This is a minibinder design against the ABC-type transport auxiliary lipoprotein component domain-containing protein from Alphaproteobacteria.

Target sequence: MNKTPIFLYLFIFLLGCQPIEKIDYVVFDNNQLSNFKILTNSIEIIEIFEKKISDPYIGHTLKVDPSERIRDWINNNFLAVGNENKFKVLILDASITQNKFENKDAKNFDEKTNYKYELNYLIEFTLYDSYNNFIASTLVESSRSTTSGIYISLDEKENIINDLIYQSLKDLSNESKKLLIKFMRDFIL

Starting binder sequence: MRKYRLKEHLSEEDQELARFLARIYEETPDSGIFSASDLAALRAMLREARDGRLADELRSRLEMMDSLSPKHRFIRFRSIFREFFPPVQ

Predicted structure:
């Protein structure tokens, strides 16, 4: 009686039952982002950016949207160490868009249409005295774009988008360091 | 047209500037940019202005915006406009 093929089938099935293809997920590491001790008694984050839920905007489809990534950076990496004055961070743009575009390098039946993702950050750092009089401000921007095929897995798409966000956040953080030191030196330790 | 709270003692130049900015703010889509003609007109109005707190404030802030992308320049303009003319709720 040929029971051996059934046993071999089960053994092969168990070997092929690896749970998940390994994906190098993007890790948002605040230790790789700029940090600051601000000589103010408070740090406030103000979201001016109006989140949009219609095409081409896709931020609402993300578990953690780009503005939340800025909030996490500020909350973890900025420390108020002064006894007067106020520091405010205005989030002016934290948008991500997805658009189709035609890949003119496509050959034969390869993917002719791709997605292009564009992420834009704009923040403003502002200083006020204890009476809410304006002292100083600076504007910091970053933008990046990337592409994907249309038929990628949801996990691959999420990872492409998260890498785009993380790289743009690192750019924003690095530019923030330069501009805060340049324009607000007296308030930065 | 969205209603905005205007300051009572705006100079004639500030009133003209405020009407120009309000038109751009209402007519430009949220993802839009300054057209080249609108930006040129704004810069010309600011060069010619001799009176007005709004003109002085925008002149100084627009210089800071020169390094921004066109998209972010428009977003910052909207932020400035809302600071001077908050929407009526």
């Amino acid at each position: 009686m040929n029971k051996t093929p059934i046993f071999l089938y089960l053994f092969i099935f168990l070997l092929g039952c690896q749970p998940i293809e390994k994906i190098d997920y993007v890790v948002f590491d605040n230790n790789q982002l700029s940090n600051f001790k601000i000589l103010t008694n408070s740090i406030e984050i103000i979201e001016i950016f109006e989140k949009k839920i219609s095409d081409p905007y896709i931020g609402h489809t993300l578990k953690v949207d780009p503005s939340e990534r800025i909030r996490d950076w500020i909350n973890n990496n900025f420390l108020a160490v002064g006894n007067e004055n106020k520091f405010k961070v205005l989030i002016l743009d934290a948008s991500i868009t997805q658009n189709k575009f035609e890949n003119k390098d496509a050959k034969n039946f390869d993917e002719k249409t791709n997605y292009k993702y564009e992420l834009n950050y704009l923040i403003e750092f502002t200083l006020y005295d204890s009476y809410n009089n304006f002292i100083a401000s600076t504007l910091v921007e970053s933008s990046r774009s990337t592409t994907s095929g249309i038929y990628i897995s949801l996990d691959e798409k999420e990872n492409i988008i998260n890498d785009l966000i993380y790289q743009s956040l690192k750019d924003l953080s690095n530019e923030s360091k330069k501009l805060l030191i340049k324009f607000m030196r007296d308030f930065i330790l | 047209m969205r209603k905005y709270r205007l300051k009572e003692h705006l100079s004639e130049e500030d009133q003209e500037l405020a009407r120009f900015l309000a038109r751009i703010y209402e007519e430009t889509p949220d993802s839009g940019i300054f057209s080249a003609s609108d930006l040129a007109a704004l810069r010309a109005m600011l060069r010619e202005a001799r009176d007005g707190r709004l003109a002085d404030e925008l002149r100084s802030r627009l210089e800071m915006m020169d390094s921004l992308s066109p998209k972010h320049r428009f977003i910052r303009f909207r932020s400035i406009f809302r600071e001077f003319f908050p929407p009526v709720q």

Every structure and every binding effect described here is computed; nothing has been measured.

Q: The first round makes one swap in the starting design, L68Q, in the loop before the binder's helix 4. What does a polar side chain do here?

A: It is predicted to impair binding, so the starting design remains the working design. The binder's Leu68 packs against Leu139 and Glu141 of the target. With Gln68, no placement can be trusted, so its new contacts cannot be read. A likely reason is that Gln is a poorer match than Leu for the greasy side chain of Leu139.

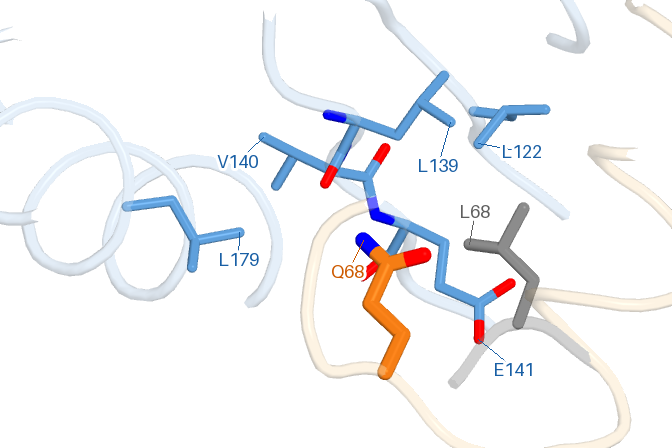
Close-up of L68Q laid onto the earlier pose, with the old side chain gray, the new one orange, and target residues Leu122, Leu139, Val140, Glu141 and Leu179 blue. Each close-up shows one of several predicted models, with close polar atoms joined by dashes; the text counts only contacts that most of the models share.

Q: Suppose position 68 stays hydrophobic but grows. How does L68F fare?

A: This swap, too, is predicted to weaken binding, and the working design is unchanged. Leu68 again gives up its known contacts with the target's Leu139 and Glu141 for a side chain whose position is uncertain. Phe is as greasy as Leu but bulkier and flat, so size or shape probably matters here as well as polarity.

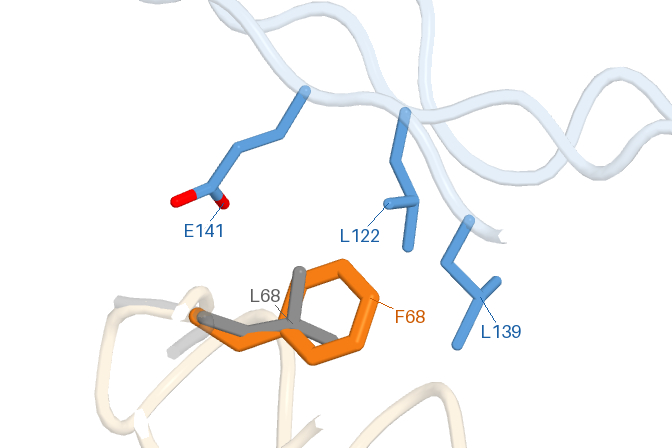
Close-up of L68F laid onto the earlier pose, with target residues Leu122, Leu139 and Glu141.

Q: Now three swaps arrive together: D56R in helix 3, and K71R and H72S in helix 4. What is their joint effect?

A: Together they are predicted to improve binding, and all three enter the working design. Lys71 only grazes the target, while Arg71 forms a salt bridge with the target's Asp93. His72 hydrogen-bonds to Asp93 and Glu141 and packs on Asp93, Asn120 and Leu122; the smaller Ser72 keeps the Glu141 bond and the Leu122 contact. Position 56 has no steady contact before or after. Elsewhere, the binder's Met64 now reaches Thr138, Met65 reaches Leu139 and Arg76 reaches Leu92. The pairing of opposite charges at Arg71 and Asp93 may help, but the round cannot divide the credit.

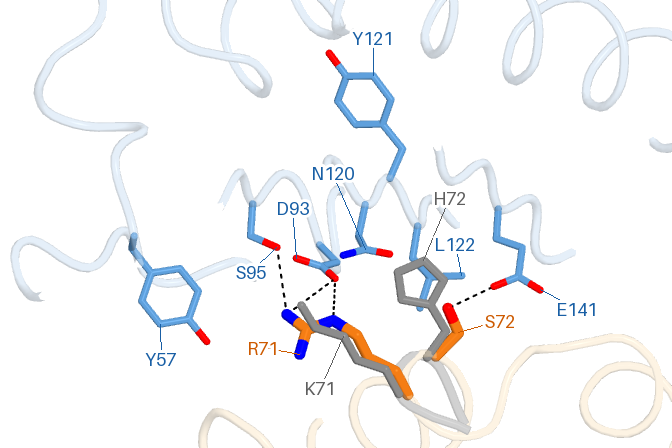
Close-up of H72S and K71R, with target residues Tyr57, Asp93, Ser95, Asn120, Tyr121, Leu122 and Glu141.

Q: The next round combines E57R in helix 3 with R76V in helix 4. Does removing a charge at one position while reversing it at another pay off?

A: The pair is predicted to strengthen binding and is carried forward. Arg76 holds a salt bridge with the target's Glu124 and packs on Leu92 and Leu139; Val76 keeps only the Leu139 contact. Arg57 has no steady contact, as Glu57 had none. Nearby, the binder's Arg61 gains a hydrogen bond to Ser137, while Met65 loses Leu139. Val suits a greasy neighbor such as Leu139, but the contacts do not show which swap brings the gain.

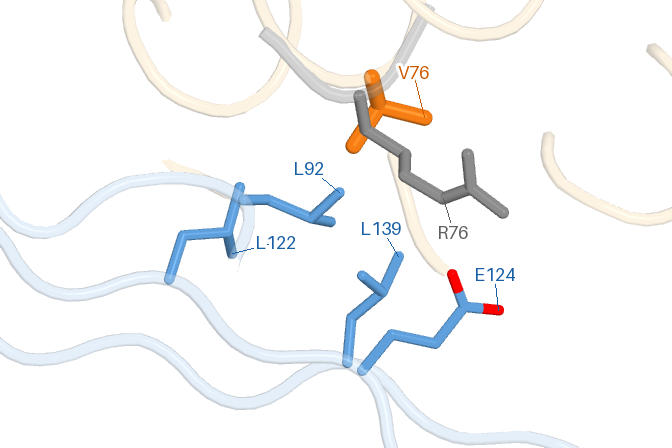
Close-up of R76V, with target residues Leu92, Leu122, Glu124 and Leu139.

Q: What if two interface residues change to close relatives, L68M in the loop and R71K in helix 4?

A: The double swap is predicted to impair binding badly, and the working design stands. Beforehand, Leu68 packs on the target's Glu141 and Arg71 bridges to Asp93. Neither replacement has a dependable predicted position. Lys keeps the positive charge, so charge alone does not account for the drop, and the two effects cannot be separated.

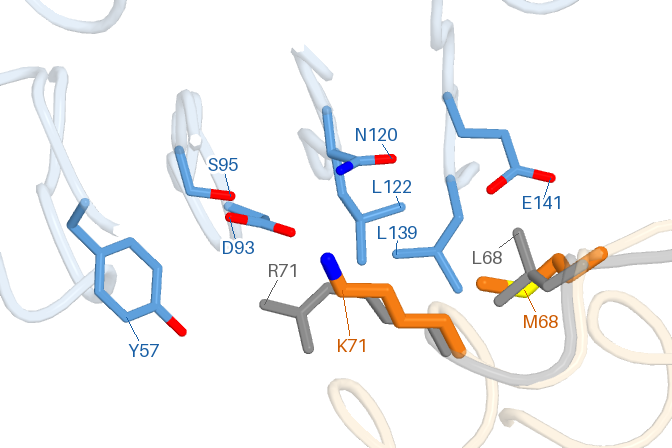
Close-up of R71K and L68M, with target residues Tyr57, Asp93, Ser95, Asn120, Leu122, Leu139 and Glu141.

Q: In helix 4, I75T replaces a greasy side chain with a smaller, partly polar one. What follows?

A: Binding is predicted to weaken, and Ile75 stays. It packs on the target's Leu92, Asp93 and Leu122, whereas Thr75 touches only the two leucines. The binder's helix 3 also shifts its contacts: Arg57 bridges to Glu124, and Ser60 packs on Phe134 and hydrogen-bonds to Ser137, while Arg61 loses its bond to Ser137. Those gains evidently do not compensate, perhaps because Thr offers less greasy surface to the leucines.

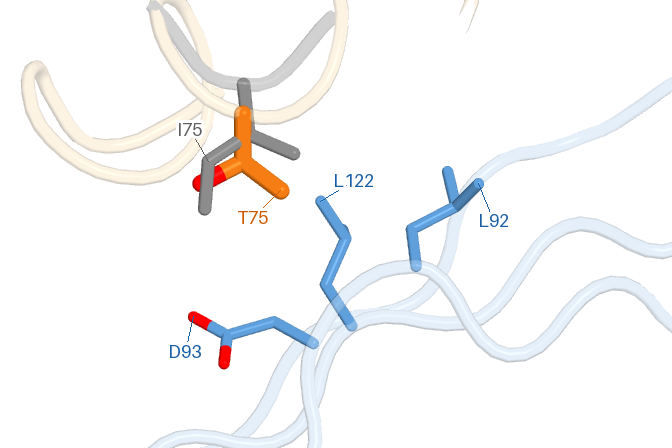
Close-up of I75T, with target residues Leu92, Asp93 and Leu122.

Q: Consider M64H in helix 3 alongside S72L in helix 4. One side chain becomes more polar, the other greasier. Where does that leave the interface?

A: The pair is predicted to weaken binding by a large margin, so neither swap is kept. Met64 packs on the target's Thr138 and Leu139; Ser72 packs on Leu122 and hydrogen-bonds to Glu141. Neither new side chain can be placed reliably. Leu cannot make a side-chain hydrogen bond to Glu141, which may contribute, though the share of each swap is unknown.

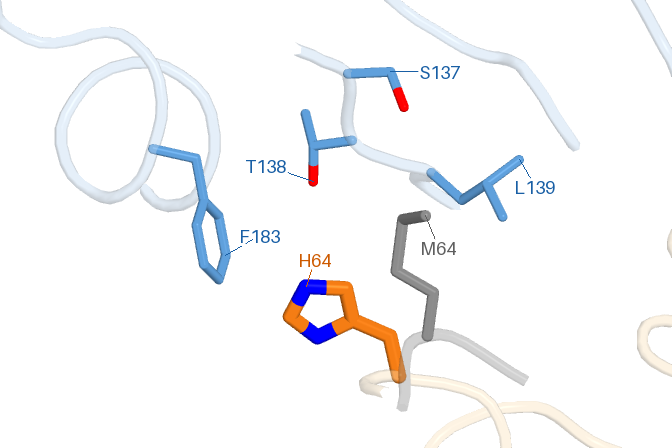
Close-up of M64H laid onto the earlier pose, with target residues Ser137, Thr138, Leu139 and Phe183.

Q: A triple swap follows: G52S in the loop before helix 3, with R53S and M64R in that helix. How does the modelled complex respond?

A: It is predicted to bind better, and the working design takes on all three. Arg64 trades Met64's contact with Thr138 for Leu179 and Phe183, still packs on Leu139, and hydrogen-bonds to that residue's backbone. The side chain of Ser53 makes a new hydrogen bond to the backbone of Phe134, while position 52 stays without steady contact. The binder's Arg56, Arg57 and Ser60 also pack on Phe134, though Arg61 loses its bond to Ser137. Arg's long, polar-tipped side chain plausibly suits this mixed surface, but the gain belongs to the group.

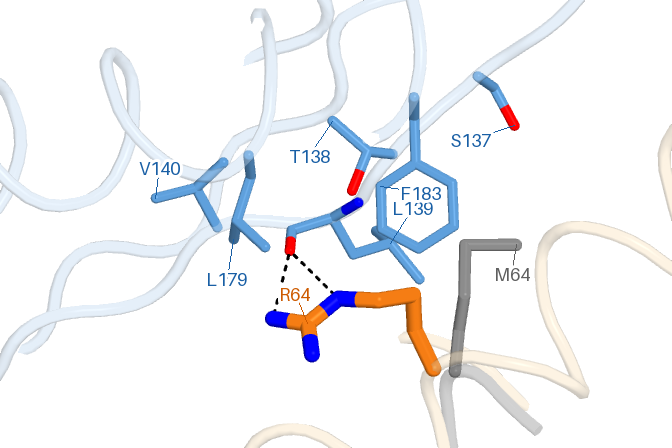
Close-up of M64R, with target residues Ser137, Thr138, Leu139, Val140, Leu179 and Phe183.

Q: Try E63K and R64Y in helix 3 together with L68E in the loop. Can the interface absorb all three?

A: Apparently not: the set is predicted to impair binding severely, and the working design is retained. Glu63 packs on the target's Phe183, Arg64 packs on Leu139, Leu179 and Phe183 and bonds to the Leu139 backbone, and Leu68 packs on Glu141. None of the replacements has a reliable position. Glu68 would bring a negative charge toward Glu141, a plausible source of repulsion, but the blame cannot be assigned.

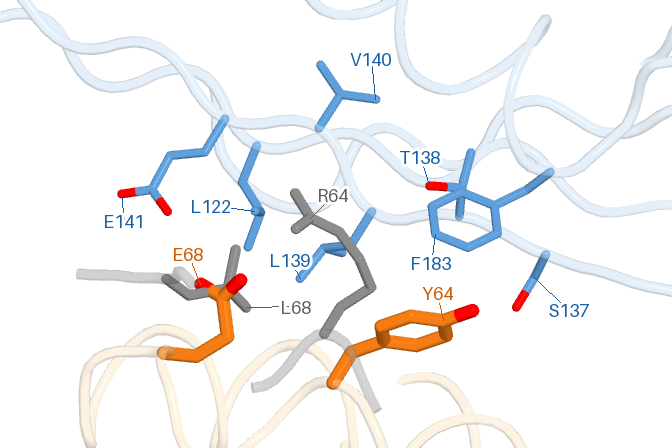
Close-up of R64Y and L68E, with target residues Leu122, Ser137, Thr138, Leu139, Val140, Glu141 and Phe183.

Q: Next come S69F in the loop and I75V in helix 4. What happens when one side chain grows and the other shrinks slightly?

A: A steep loss of binding is predicted, and both positions keep their residues. Ser69 hydrogen-bonds to the target's Glu141 through both its backbone and its side chain; Ile75 packs on Leu92, Asp93 and Leu122. The altered side chains have no trustworthy placement. Phe cannot replace the side-chain hydrogen bond, which may matter, but I75V is never tested alone.

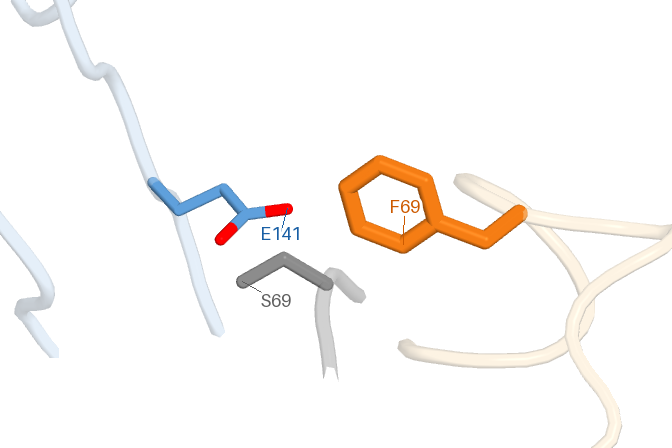
Close-up of S69F laid onto the earlier pose, with target residue Glu141.

Q: Would a side chain that can hydrogen-bond serve better at position 69? This round pairs S69H with V76M in helix 4.

A: The combination is again predicted to weaken binding greatly, leaving the working design as it was. Ser69's two kinds of bond to Glu141 and Val76's packing on the target's Leu139 are the contacts at stake, and neither new residue settles into a credible position. His is much larger than Ser, so crowding is a possible reason, though V76M may share the fault.

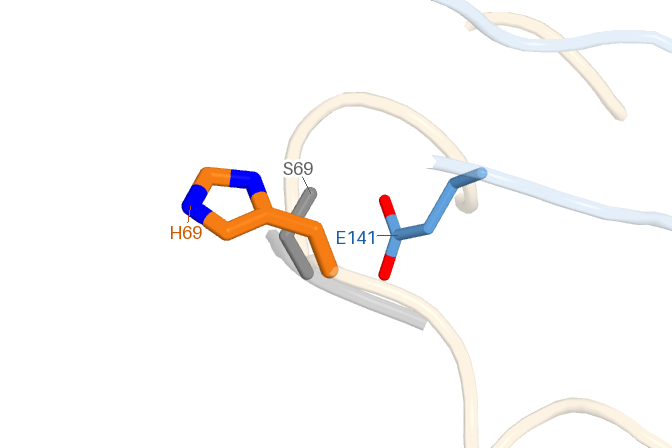
Close-up of S69H laid onto the earlier pose, with target residue Glu141.

Q: Helix 3 now receives E63P and S67A. What does the pair do?

A: It is predicted to impair binding, and the working design does not change. Glu63's contact with Phe183 disappears, while position 67 grazes the target's Glu141 before and after. Other binder residues lose contacts too: Ser53 with the Phe134 backbone, Ser60 with the Ser137 backbone, and Arg71 with Asn120. Proline tends to disrupt helices, which could explain losses spread this widely.

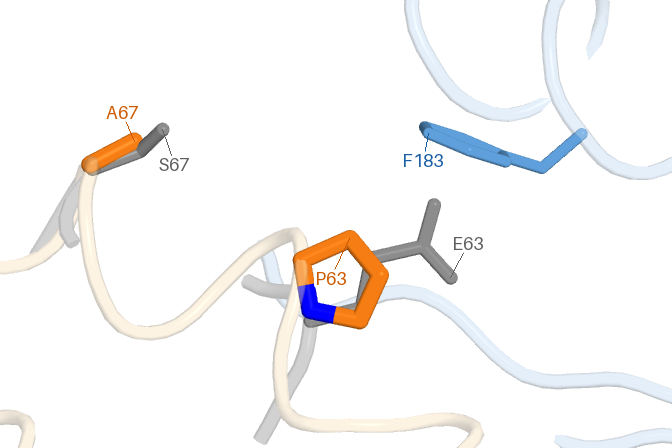
Close-up of E63P and S67A, with target residue Phe183.

Q: L54R sits in helix 3, away from the target. Can such a swap matter?

A: It is predicted to improve binding, and Arg54 joins the working design. Yet neither Leu54 nor Arg54 makes a steady contact with the target, and no other contact changes are seen. The contacts leave this gain unexplained.

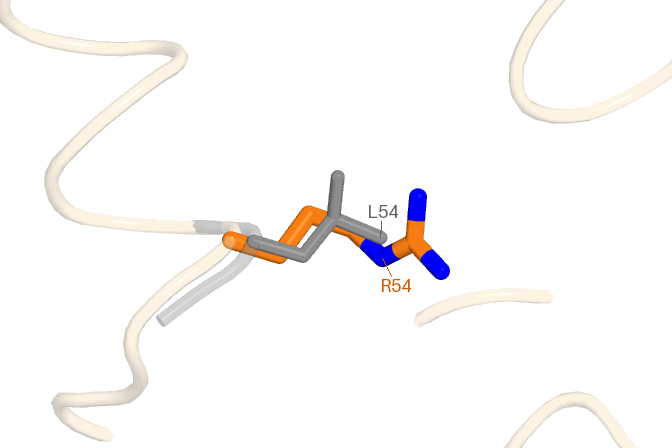
Close-up of L54R, with no target residue close enough to be drawn.

Q: What does S67A do by itself?

A: Predicted binding is about the same, and Ser67 stays in the working design. Either residue only brushes the target's Glu141, so little is there to lose. This makes E63P the likelier culprit in the earlier pair, although the background has since gained Arg54.

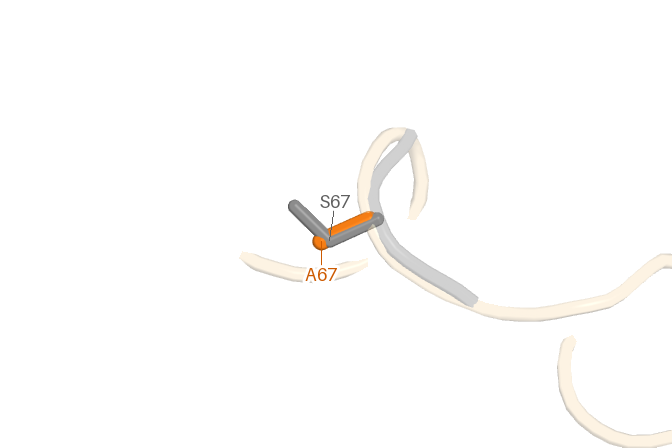
Close-up of S67A, with no target residue close enough to be drawn.

Q: Helix 4 is tested at two neighboring positions, R71I and S72D. How much does their chemistry count?

A: Considerably, it seems: the pair is predicted to weaken binding sharply and is not adopted. Arg71 bridges to the target's Asp93, hydrogen-bonds to Ser95 and packs on Asn120; Ser72 packs on Leu122 and bonds to Glu141. The new side chains cannot be placed with confidence. Ile has no charge to offer Asp93, and Asp72 would add a negative one near Glu141, so electrostatics are a reasonable suspect.

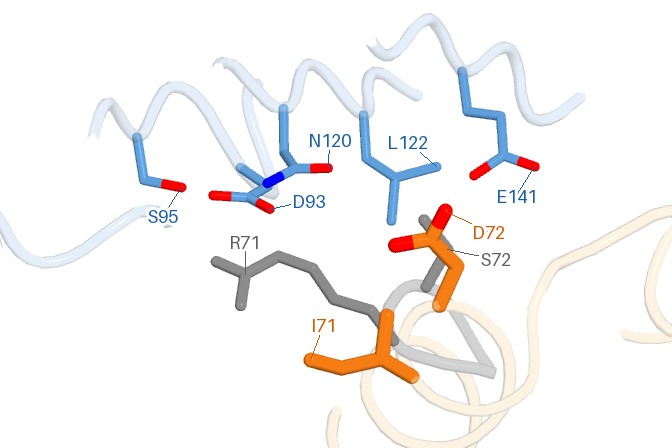
Close-up of R71I and S72D laid onto the earlier pose, with target residues Asp93, Ser95, Asn120, Leu122 and Glu141.

Q: Could positive charge in the loop make up for losing it in helix 4? L68R, S69K and R71Y are made together.

A: No such compensation appears; binding is predicted to be far weaker, and the working design persists. The swaps put at risk Leu68's packing on Glu141, Ser69's bonds to the same target residue, and Arg71's contacts with Asp93, Ser95 and Asn120. No replacement has a convincing position. Tyr lacks Arg's positive charge for Asp93, one probable cost among three entangled changes.

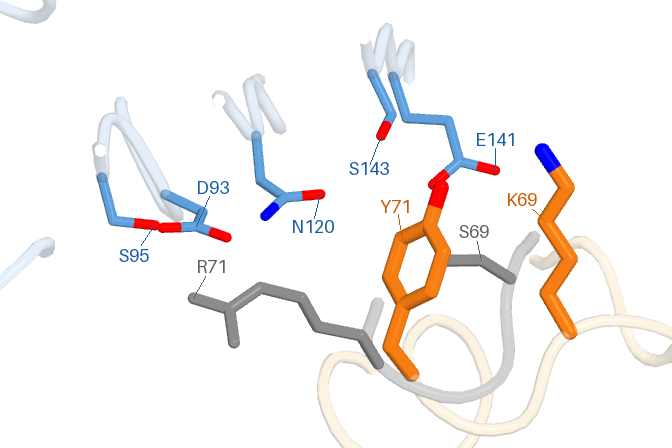
Close-up of R71Y and S69K laid onto the earlier pose, with target residues Asp93, Ser95, Asn120, Glu141 and Ser143.

Q: The last round joins R64Q in helix 3 with R71K and R82K in helix 4. What becomes of three arginines' work?

A: Predicted binding stays level, so the swaps are not carried forward. Gln64 hydrogen-bonds to Thr138 and to the backbones of Ser137 and Leu139, and packs on Thr138 and Phe183, but loses Leu179. Lys71 keeps only Asn120, and Lys82 loses Arg82's salt bridge with the target's Glu50. Leu68 regains Leu139. New contacts may offset the lost ones, but the round does not prove it.

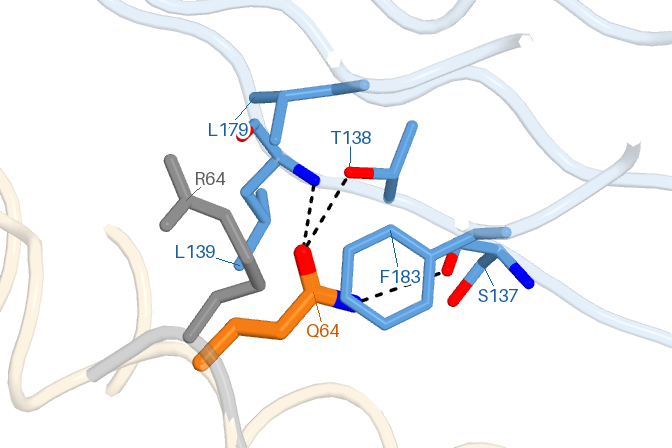
Close-up of R64Q, with target residues Ser137, Thr138, Leu139, Leu179 and Phe183.

The overall best is therefore the working design that took on L54R, and it is predicted to bind far better than the starting design.

Final binder sequence: MRKYRLKEHLSEEDQELARFLARIYEETPDSGIFSASDLAALRAMLREARDSSRARRLRSRLERMDSLSPRSRFIVFRSIFREFFPPVQ

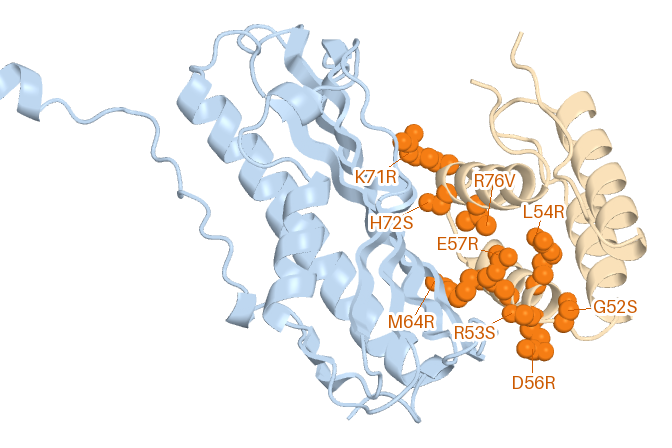
The whole final complex, with the target pale blue, the binder pale orange, and the side chains that differ from the start shown as orange spheres.

What does this target want from a binder? The predictions favor a compact greasy residue at binder position 68, beside Leu139 and Glu141: Leu outranks Gln and Phe in single swaps, and Met, Glu and Arg appear only in losing combinations. At 75, Ile is favored over Thr against Leu92 and Leu122. Val76 suits Leu139, though its benefit is not isolated.

Small Ser at 69 and 72 fits the bonding to Glu141. Larger or charged replacements there all fall in losing groups, so caution is wise, but no single swap proves the point. At 71, Arg pairs well with Asp93; Lys is tolerated in one combination and not in another, while Ile and Tyr occur only in losing ones. At 64, a long polar side chain, Arg or perhaps Gln, looks suitable near Leu139 and Phe183. The salt bridge from Arg82 to Glu50 is present in the best design, but one level result without it suggests it may be dispensable.

In helix 3, the predictions favor keeping Glu63 and avoiding proline there, while Ser67 can become Ala at little cost. Arg54 helps for reasons the contacts do not reveal. Above all, they advise against crowding the loop at 68 and 69 or placing negative charge beside Glu141, the latter being an inference from combined swaps.